The target is a type II toxin-antitoxin system RelE family toxin from Micrococcales.

Target sequence: MSDTPSEDRAGDPGAWNVEVTGPALSWFRQLPEKAAAAIVEFVTGPLADNPRRLSKPLTNELLGLRTARRGDYRVLFTLDPEQHVLYVHRIEHRSSVYKAR

Starting nanobody, numbered sequentially along the chain: EVQLVESGGGLVQPGGSLTLSCAASGFTFGDYSMAWYRQAPGKKRELVAGITSRGMRGYMDSVKGRFTISRDNAKNSVYLQMNSLRAEDTAVYYCARAESPGSLWVYLDHWGQGTLVTVSS

Here is the predicted structure of the unmutated complex.
Amino acid sequence: MSDTPSEDRAGDPGAWNVEVTGPALSWFRQLPEKAAAAIVEFVTGPLADNPRRLSKPLTNELLGLRTARRGDYRVLFTLDPEQHVLYVHRIEHRSSVYKAR
Amino acid sequence: EVQLVESGGGLVQPGGSLTLSCAASGFTFGDYSMAWYRQAPGKKRELVAGITSRGMRGYMDSVKGRFTISRDNAKNSVYLQMNSLRAEDTAVYYCARAESPGSLWVYLDHWGQGTLVTVSS
């Protein structure tokens, strides 16, 4: 079946293609299933539609990391404009431990 | 009644390409995450790639950049495009379905019969 290339040739650059890294899967496993599902809908929906608008770069942008908030969670991701891919690297709970000082 | 049927395996040279297909039936395909796993002789079965119902993808590190998972919900099919194949990719490849709608591909409850991929000169 040689129709796999046709999905890449469509040239529909609207929503970004979302990819989760191996480490990010470990973060997803630690979430309650409802939270994980909501984050998946957010990253594959609104965030993928306009990732730069719905996120902020980290101030020390050495790695091109961006963060987007959804509810009690933050999604850390990068963009690859050449491939039109949004890479999810981490899902963090809004945490009092992070804010401990 | 859930059926997953893989196809497209075969013998291919190192550096070559191959496309695997998985035809699904017996469930509402578009609601489920799907995955490809593989098992080489004497090895444990390992995740290769996964894809959610809305198209979020994930790959093991050793295939990232070489393999692409995709799905066609109208055809109830999931695909694995394998490029730049290496001898260590030799394995039986299995299509699998996540255990419940909306769950990620890390908990799987249905498996296909497998399709053999042999990478050899």

Every structure and outcome here is a computed prediction, and none comes from an experiment.

The first step combines p.Met56Phe in the binder's CDR2 with p.Gly102Arg in CDR3, and predicted affinity falls sharply. Met56 originally nestles against the target's Val18, Val20, Val40 and Thr44, while Gly102 only grazes target Ala37. The variant has no reliable bound arrangement, and the damage cannot be assigned to either edit. The starting design remains the running best.

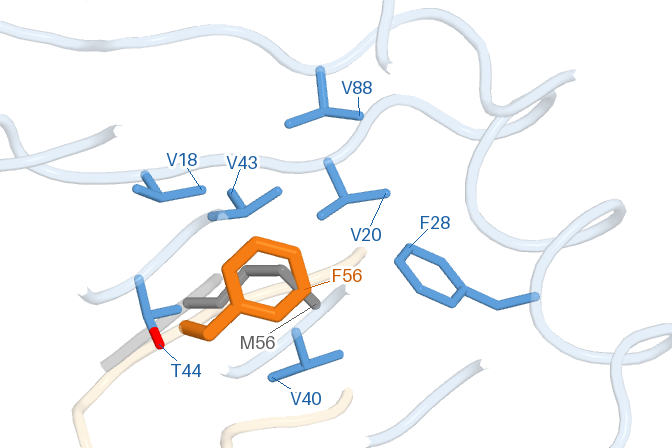
The p.Met56Phe edit near target Val18, Val20, Val40 and Thr44, with the old side chain gray, the new one orange and target residues blue. Throughout, dashed lines are the polar contacts of just the one model drawn; the description keeps to bonds found in a majority of the models.

Next comes p.Met56Tyr alone, which the prediction places far below the running best. Again the binder finds no convincing position on the target. A likely reason is that flexible methionine can mold itself to this valine-rich patch, whereas a rigid ring with a polar tip cannot.

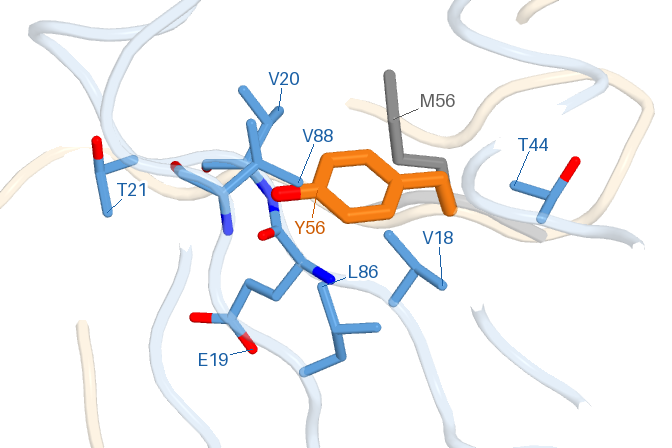
The p.Met56Tyr edit, overlaid on the earlier pose, near target Val18, Val20 and Thr44.

Relative to the running best, p.Val106Asn in CDR3 seems to leave modelled complex formation about the same. Valine rests against target Arg29, which the more polar asparagine hardly reaches. Elsewhere, binder Arg54 gains a salt bridge to target Glu41, perhaps offsetting the lost packing. Val106 stays.

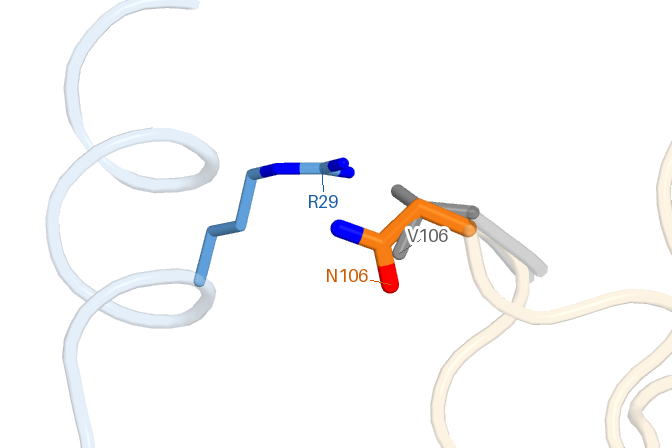
The p.Val106Asn edit beside target Arg29.

After the CDR2 pair p.Gly55Trp and p.Arg57Tyr, expected affinity is reduced. Trp55 makes a backbone hydrogen bond to target Val18, which glycine only brushed. Tyr57 keeps arginine's backbone bonds to target Val18 and Val20 and adds packing against Glu19. Binder Leu47 and Val106 reach target Leu25, while binder Arg54 leaves target Thr44. These changes, mostly gains, do not explain the decline, and both edits are dropped.

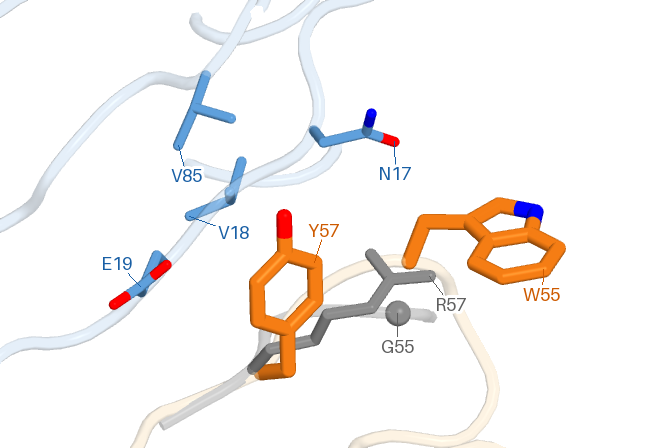
The p.Gly55Trp and p.Arg57Tyr edits with target Asn17, Val18, Glu19 and Val85.

The prediction for p.Met56Phe with p.Tyr59Met, both in CDR2, lands far below the running best. The edits replace the methionine on the target's valine patch and the tyrosine lying against target Glu19, and no dependable complex emerges. Neither is isolated here, but every variant so far with a ring at position 56 fares badly, which suggests a poor fit.

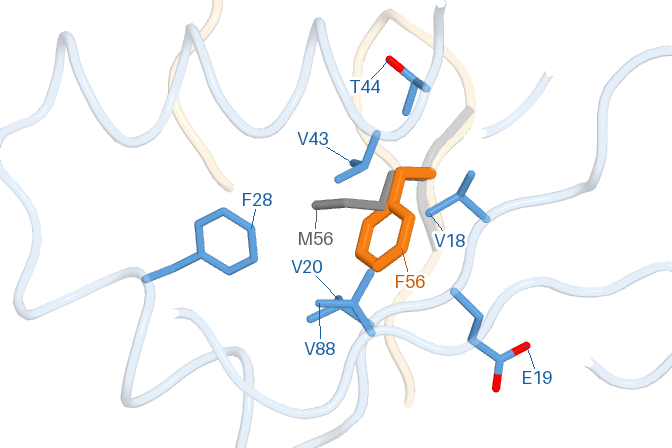
The p.Met56Phe edit, overlaid on the earlier pose, among target Val18, Val20, Phe28 and Thr44.

On its own, p.Arg57Trp is predicted to favor complex formation, and it becomes the running best. Tryptophan preserves the backbone bonds to target Val18 and Val20, lies against Asn17, Glu19 and Val85, and hydrogen bonds to Glu19. Binder Gly55 also gains a backbone bond to target Val18, though binder Arg54 loses target Thr44. The broad indole probably helps by covering the strand's surface while offering a hydrogen bond donor.

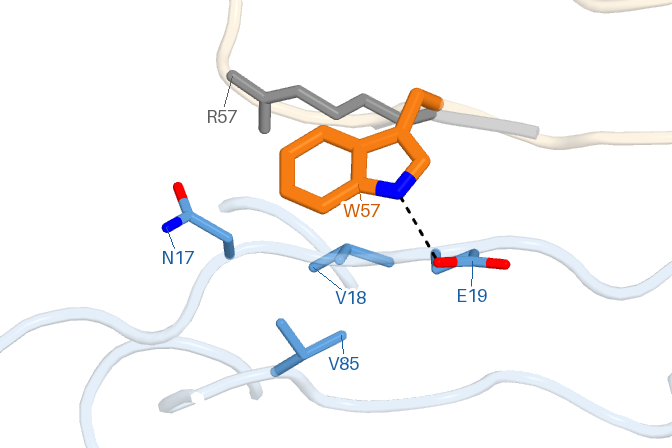
The p.Arg57Trp edit with target Asn17, Val18, Glu19 and Val85.

Computed affinity after p.Val106Leu is essentially unchanged. The longer side chain extends from target Arg29 to Leu25 and Phe28, and binder Ser100 gains a hydrogen bond to target Glu33. However, binder Gly55 loses its bond to target Val18, and binder Tyr107 loses those to the backbone of target Phe28 and Leu31. Gains and losses may cancel, and the edit is set aside.

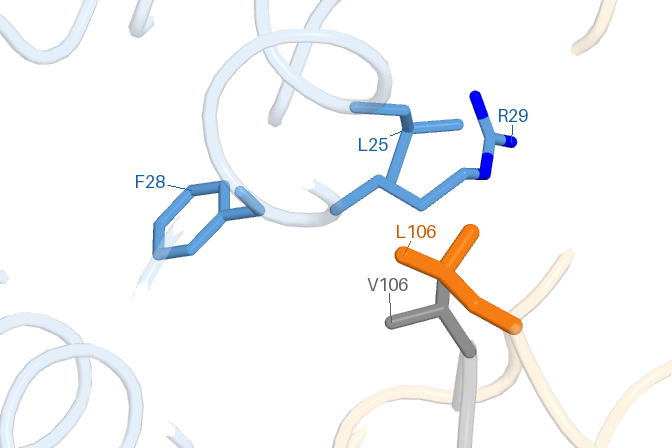
The p.Val106Leu edit with target Leu25, Phe28 and Arg29.

Modelling puts the CDR3 edit p.Leu104Asp far below the running best. Leucine sits against target Phe28, and with aspartate the binder can no longer be placed with confidence. Burying a carboxylate beside an aromatic ring strips away its water without supplying a polar partner, a plausible cause of the loss.

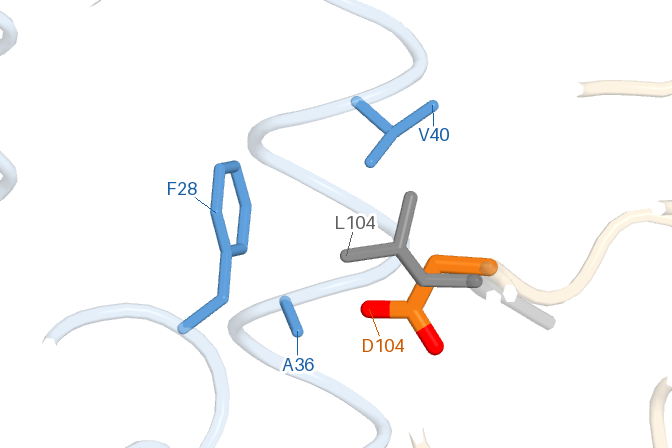
The p.Leu104Asp edit, overlaid on the earlier pose, near target Phe28, Ala36 and Val40.

Compared with the running best, p.Ser103Thr in CDR3 seems to disfavor the predicted complex. Serine hydrogen bonds to target Glu33, but threonine makes no lasting contact, and binder Tyr107 also stops packing against that glutamate. The added methyl group may keep the hydroxyl from pointing where it is needed, so Ser103 stays.

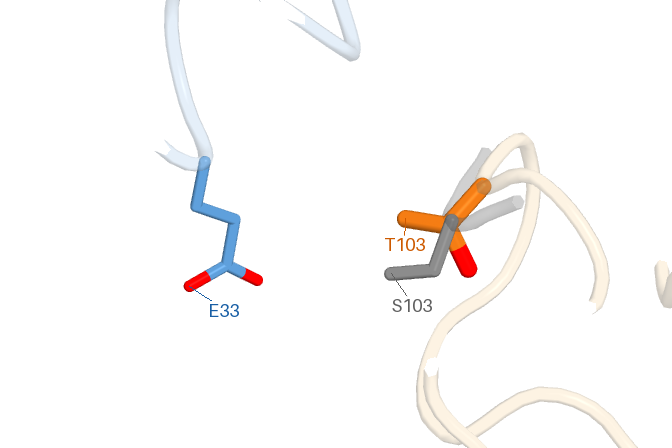
The p.Ser103Thr edit beside target Glu33.

With p.Leu104Val, predicted affinity drops. Valine still meets target Phe28, but its neighbors shift. Binder Ser100 bonds to target Glu33, binder Tyr107 trades packing on Glu33 for packing and a backbone bond at target Arg29, and binder Gly55 loses its bond to target Val18. Valine costs less than aspartate, suggesting that both greasiness and leucine's reach matter. Leu104 is retained.

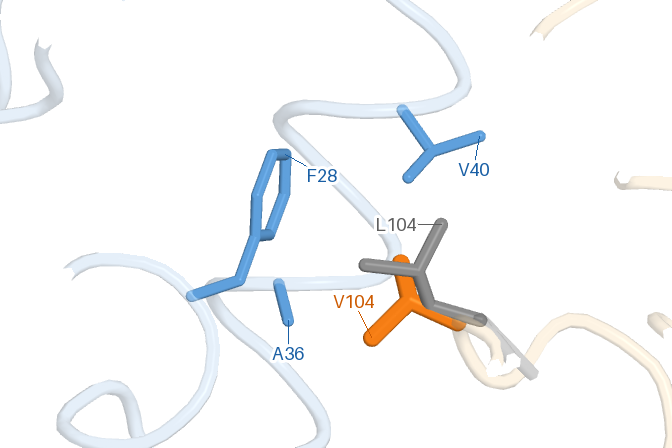
The p.Leu104Val edit with target Phe28, Ala36 and Val40.

The computed result for p.Glu99Arg in CDR3 places it above the running best. Glu99 holds a negative charge close to the target's Glu33, and arginine turns that likely repulsion into a salt bridge. Like charges facing each other are worth looking for, since one reversal can remove a penalty and add an attraction. Arg99 is carried forward with Trp57.

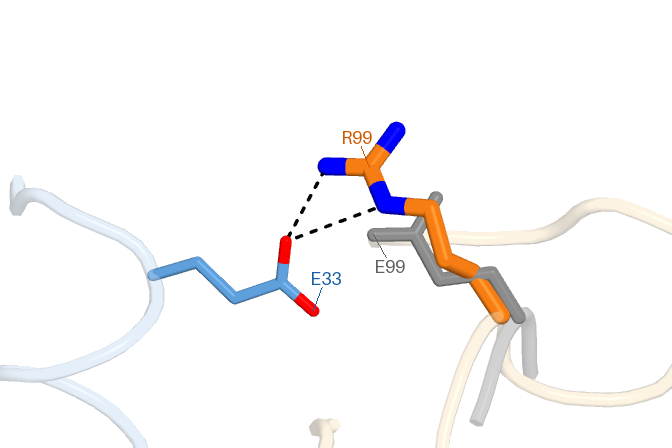
The p.Glu99Arg edit beside target Glu33.

Together, p.Thr52Gln in CDR2 and p.Val106Leu are predicted to favor complex formation, and both join the running best. Thr52 skims target Val40, and glutamine lightly touches Thr44 as well. Leu106 adds target Phe28 to valine's contact with Arg29, while framework Lys64 loses packing against target Glu19. Leucine alone made little difference earlier, but that was without Arg99, so the credit belongs to the pair.

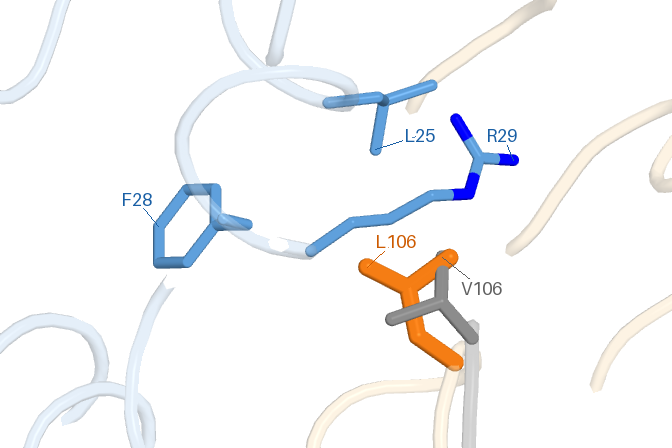
The p.Val106Leu edit near target Leu25, Phe28 and Arg29.

Expected affinity after p.Trp57Lys with p.Tyr107Ile is greatly reduced. Lysine keeps the backbone bonds but gives up tryptophan's contacts with target Asn17 and Glu19. Tyr107 bonds to the backbone of target Phe28 and Leu31 and leans on Glu33 and Ala36, whereas isoleucine holds nothing steadily. Binder Gly55 and Ser103 lose their hydrogen bonds too, although binder Gln52 settles against target Val40. Either edit could be costly, and neither is kept.

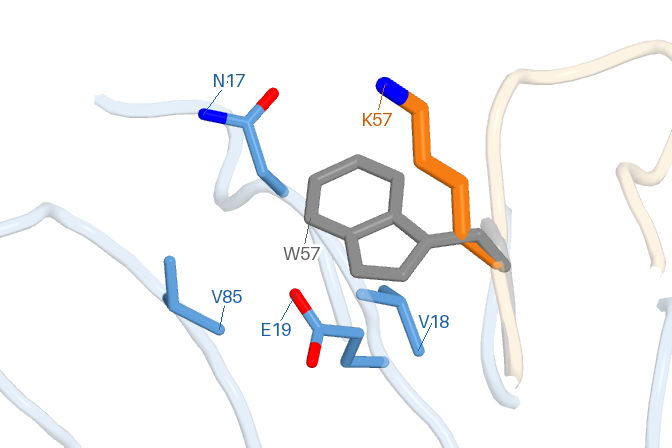
The p.Trp57Lys edit with target Asn17, Val18, Glu19 and Val85.

The prediction ranks p.Leu106Asp below the running best. Leucine presses against target Phe28 and Arg29, while aspartate only brushes Leu25 and Arg29 and forms no salt bridge despite the nearby positive charge. Binder Gln52 gains packing on target Val40, apparently too little to compensate, and Leu106 stays.

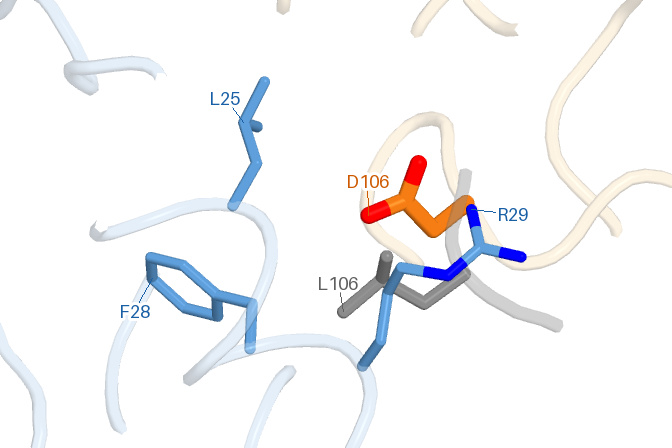
The p.Leu106Asp edit with target Leu25, Phe28 and Arg29.

Against the running best, the CDR2 pair p.Gly58Lys and p.Tyr59Phe seems to strongly disfavor the modelled complex. Gly58 lies just within reach of target Val20, and Tyr59 rests on target Glu19, but the variant has no trustworthy placement. Lysine may lack room, or the tyrosine hydroxyl may matter. This step cannot tell which, and both edits are discarded.

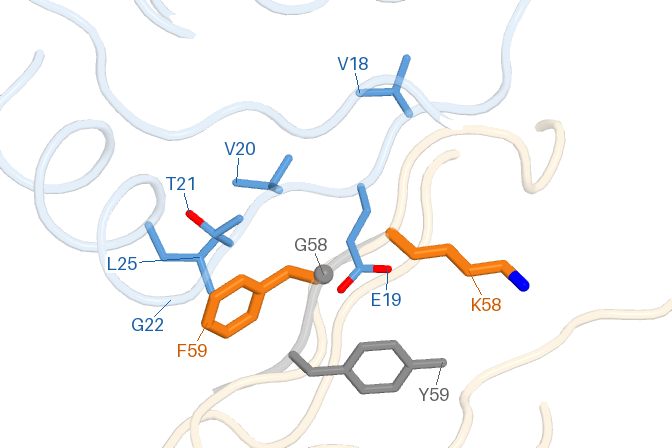
The p.Gly58Lys and p.Tyr59Phe edits, overlaid on the earlier pose, near target Glu19, Val20 and Thr21.

After p.Trp57Lys alone, predicted affinity is much lower. The backbone bonds to target Val18 and Val20 survive, but the contacts with Asn17 and Glu19 vanish, and binder Gly55 and Tyr107 lose their hydrogen bonds to the target's backbone. This edit therefore suffices for a large loss even with Tyr107 present. Tryptophan, which is retained, may help seat both loops.

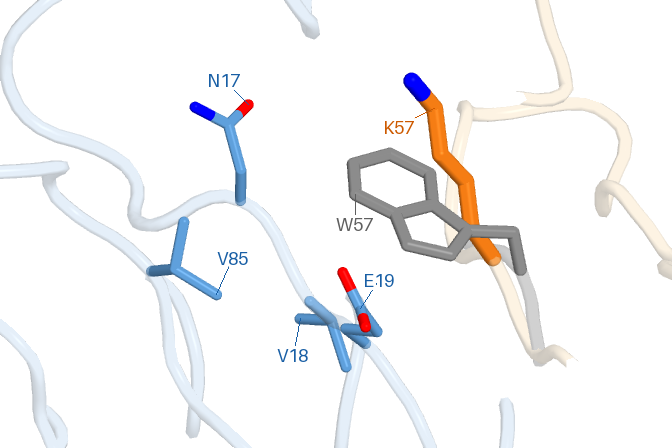
The p.Trp57Lys edit beside target Asn17, Val18, Glu19 and Val85.

The overall best design carries p.Thr52Gln, p.Arg57Trp, p.Glu99Arg and p.Val106Leu. It is predicted to bind far better than the start, with a confidently modelled interface.

Final sequence: EVQLVESGGGLVQPGGSLTLSCAASGFTFGDYSMAWYRQAPGKKRELVAGIQSRGMWGYMDSVKGRFTISRDNAKNSVYLQMNSLRAEDTAVYYCARARSPGSLWLYLDHWGQGTLVTVSS

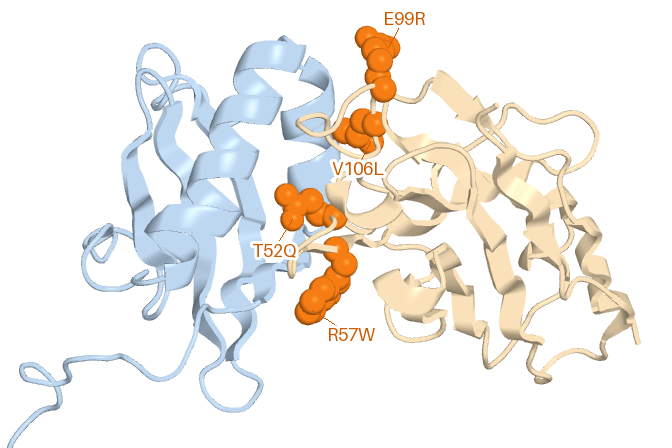
The whole final complex, with the target pale blue, the binder pale orange and side chains that differ from the start as orange spheres.

The predictions favor a binder that holds two neighboring surfaces of this target. Along the target strand from Asn17 to Val20, CDR2 pairs backbone to backbone through Gly55 and Trp57. Position 57 does best with tryptophan's broad, hydrogen-bonding ring, and position 56 with flexible, nonpolar methionine on the valine patch. Binder Tyr59 and Lys64 meet target Glu19 through packing and a salt bridge, respectively.

On the target's helices, the predictions favor hydrophobic CDR3 side chains: Leu104 against Phe28 and Val40, and Trp105 spanning Leu25 and the strand's Val20. Position 106 is more tolerant, with leucine favored in combination with Gln52. Target Glu33 is best met by a positive charge at binder position 99 and serine's small hydroxyl at 103, while binder Tyr107 bonds to the nearby target backbone.

In the binder, the predictions argue against an aromatic ring at 56, lysine at 57, a negative charge at 99, 104 or 106, and the seemingly mild swaps to threonine at 103 or valine at 104. They also disfavor Trp55 with Tyr57, and Lys58 with Phe59, though these are tested only as pairs.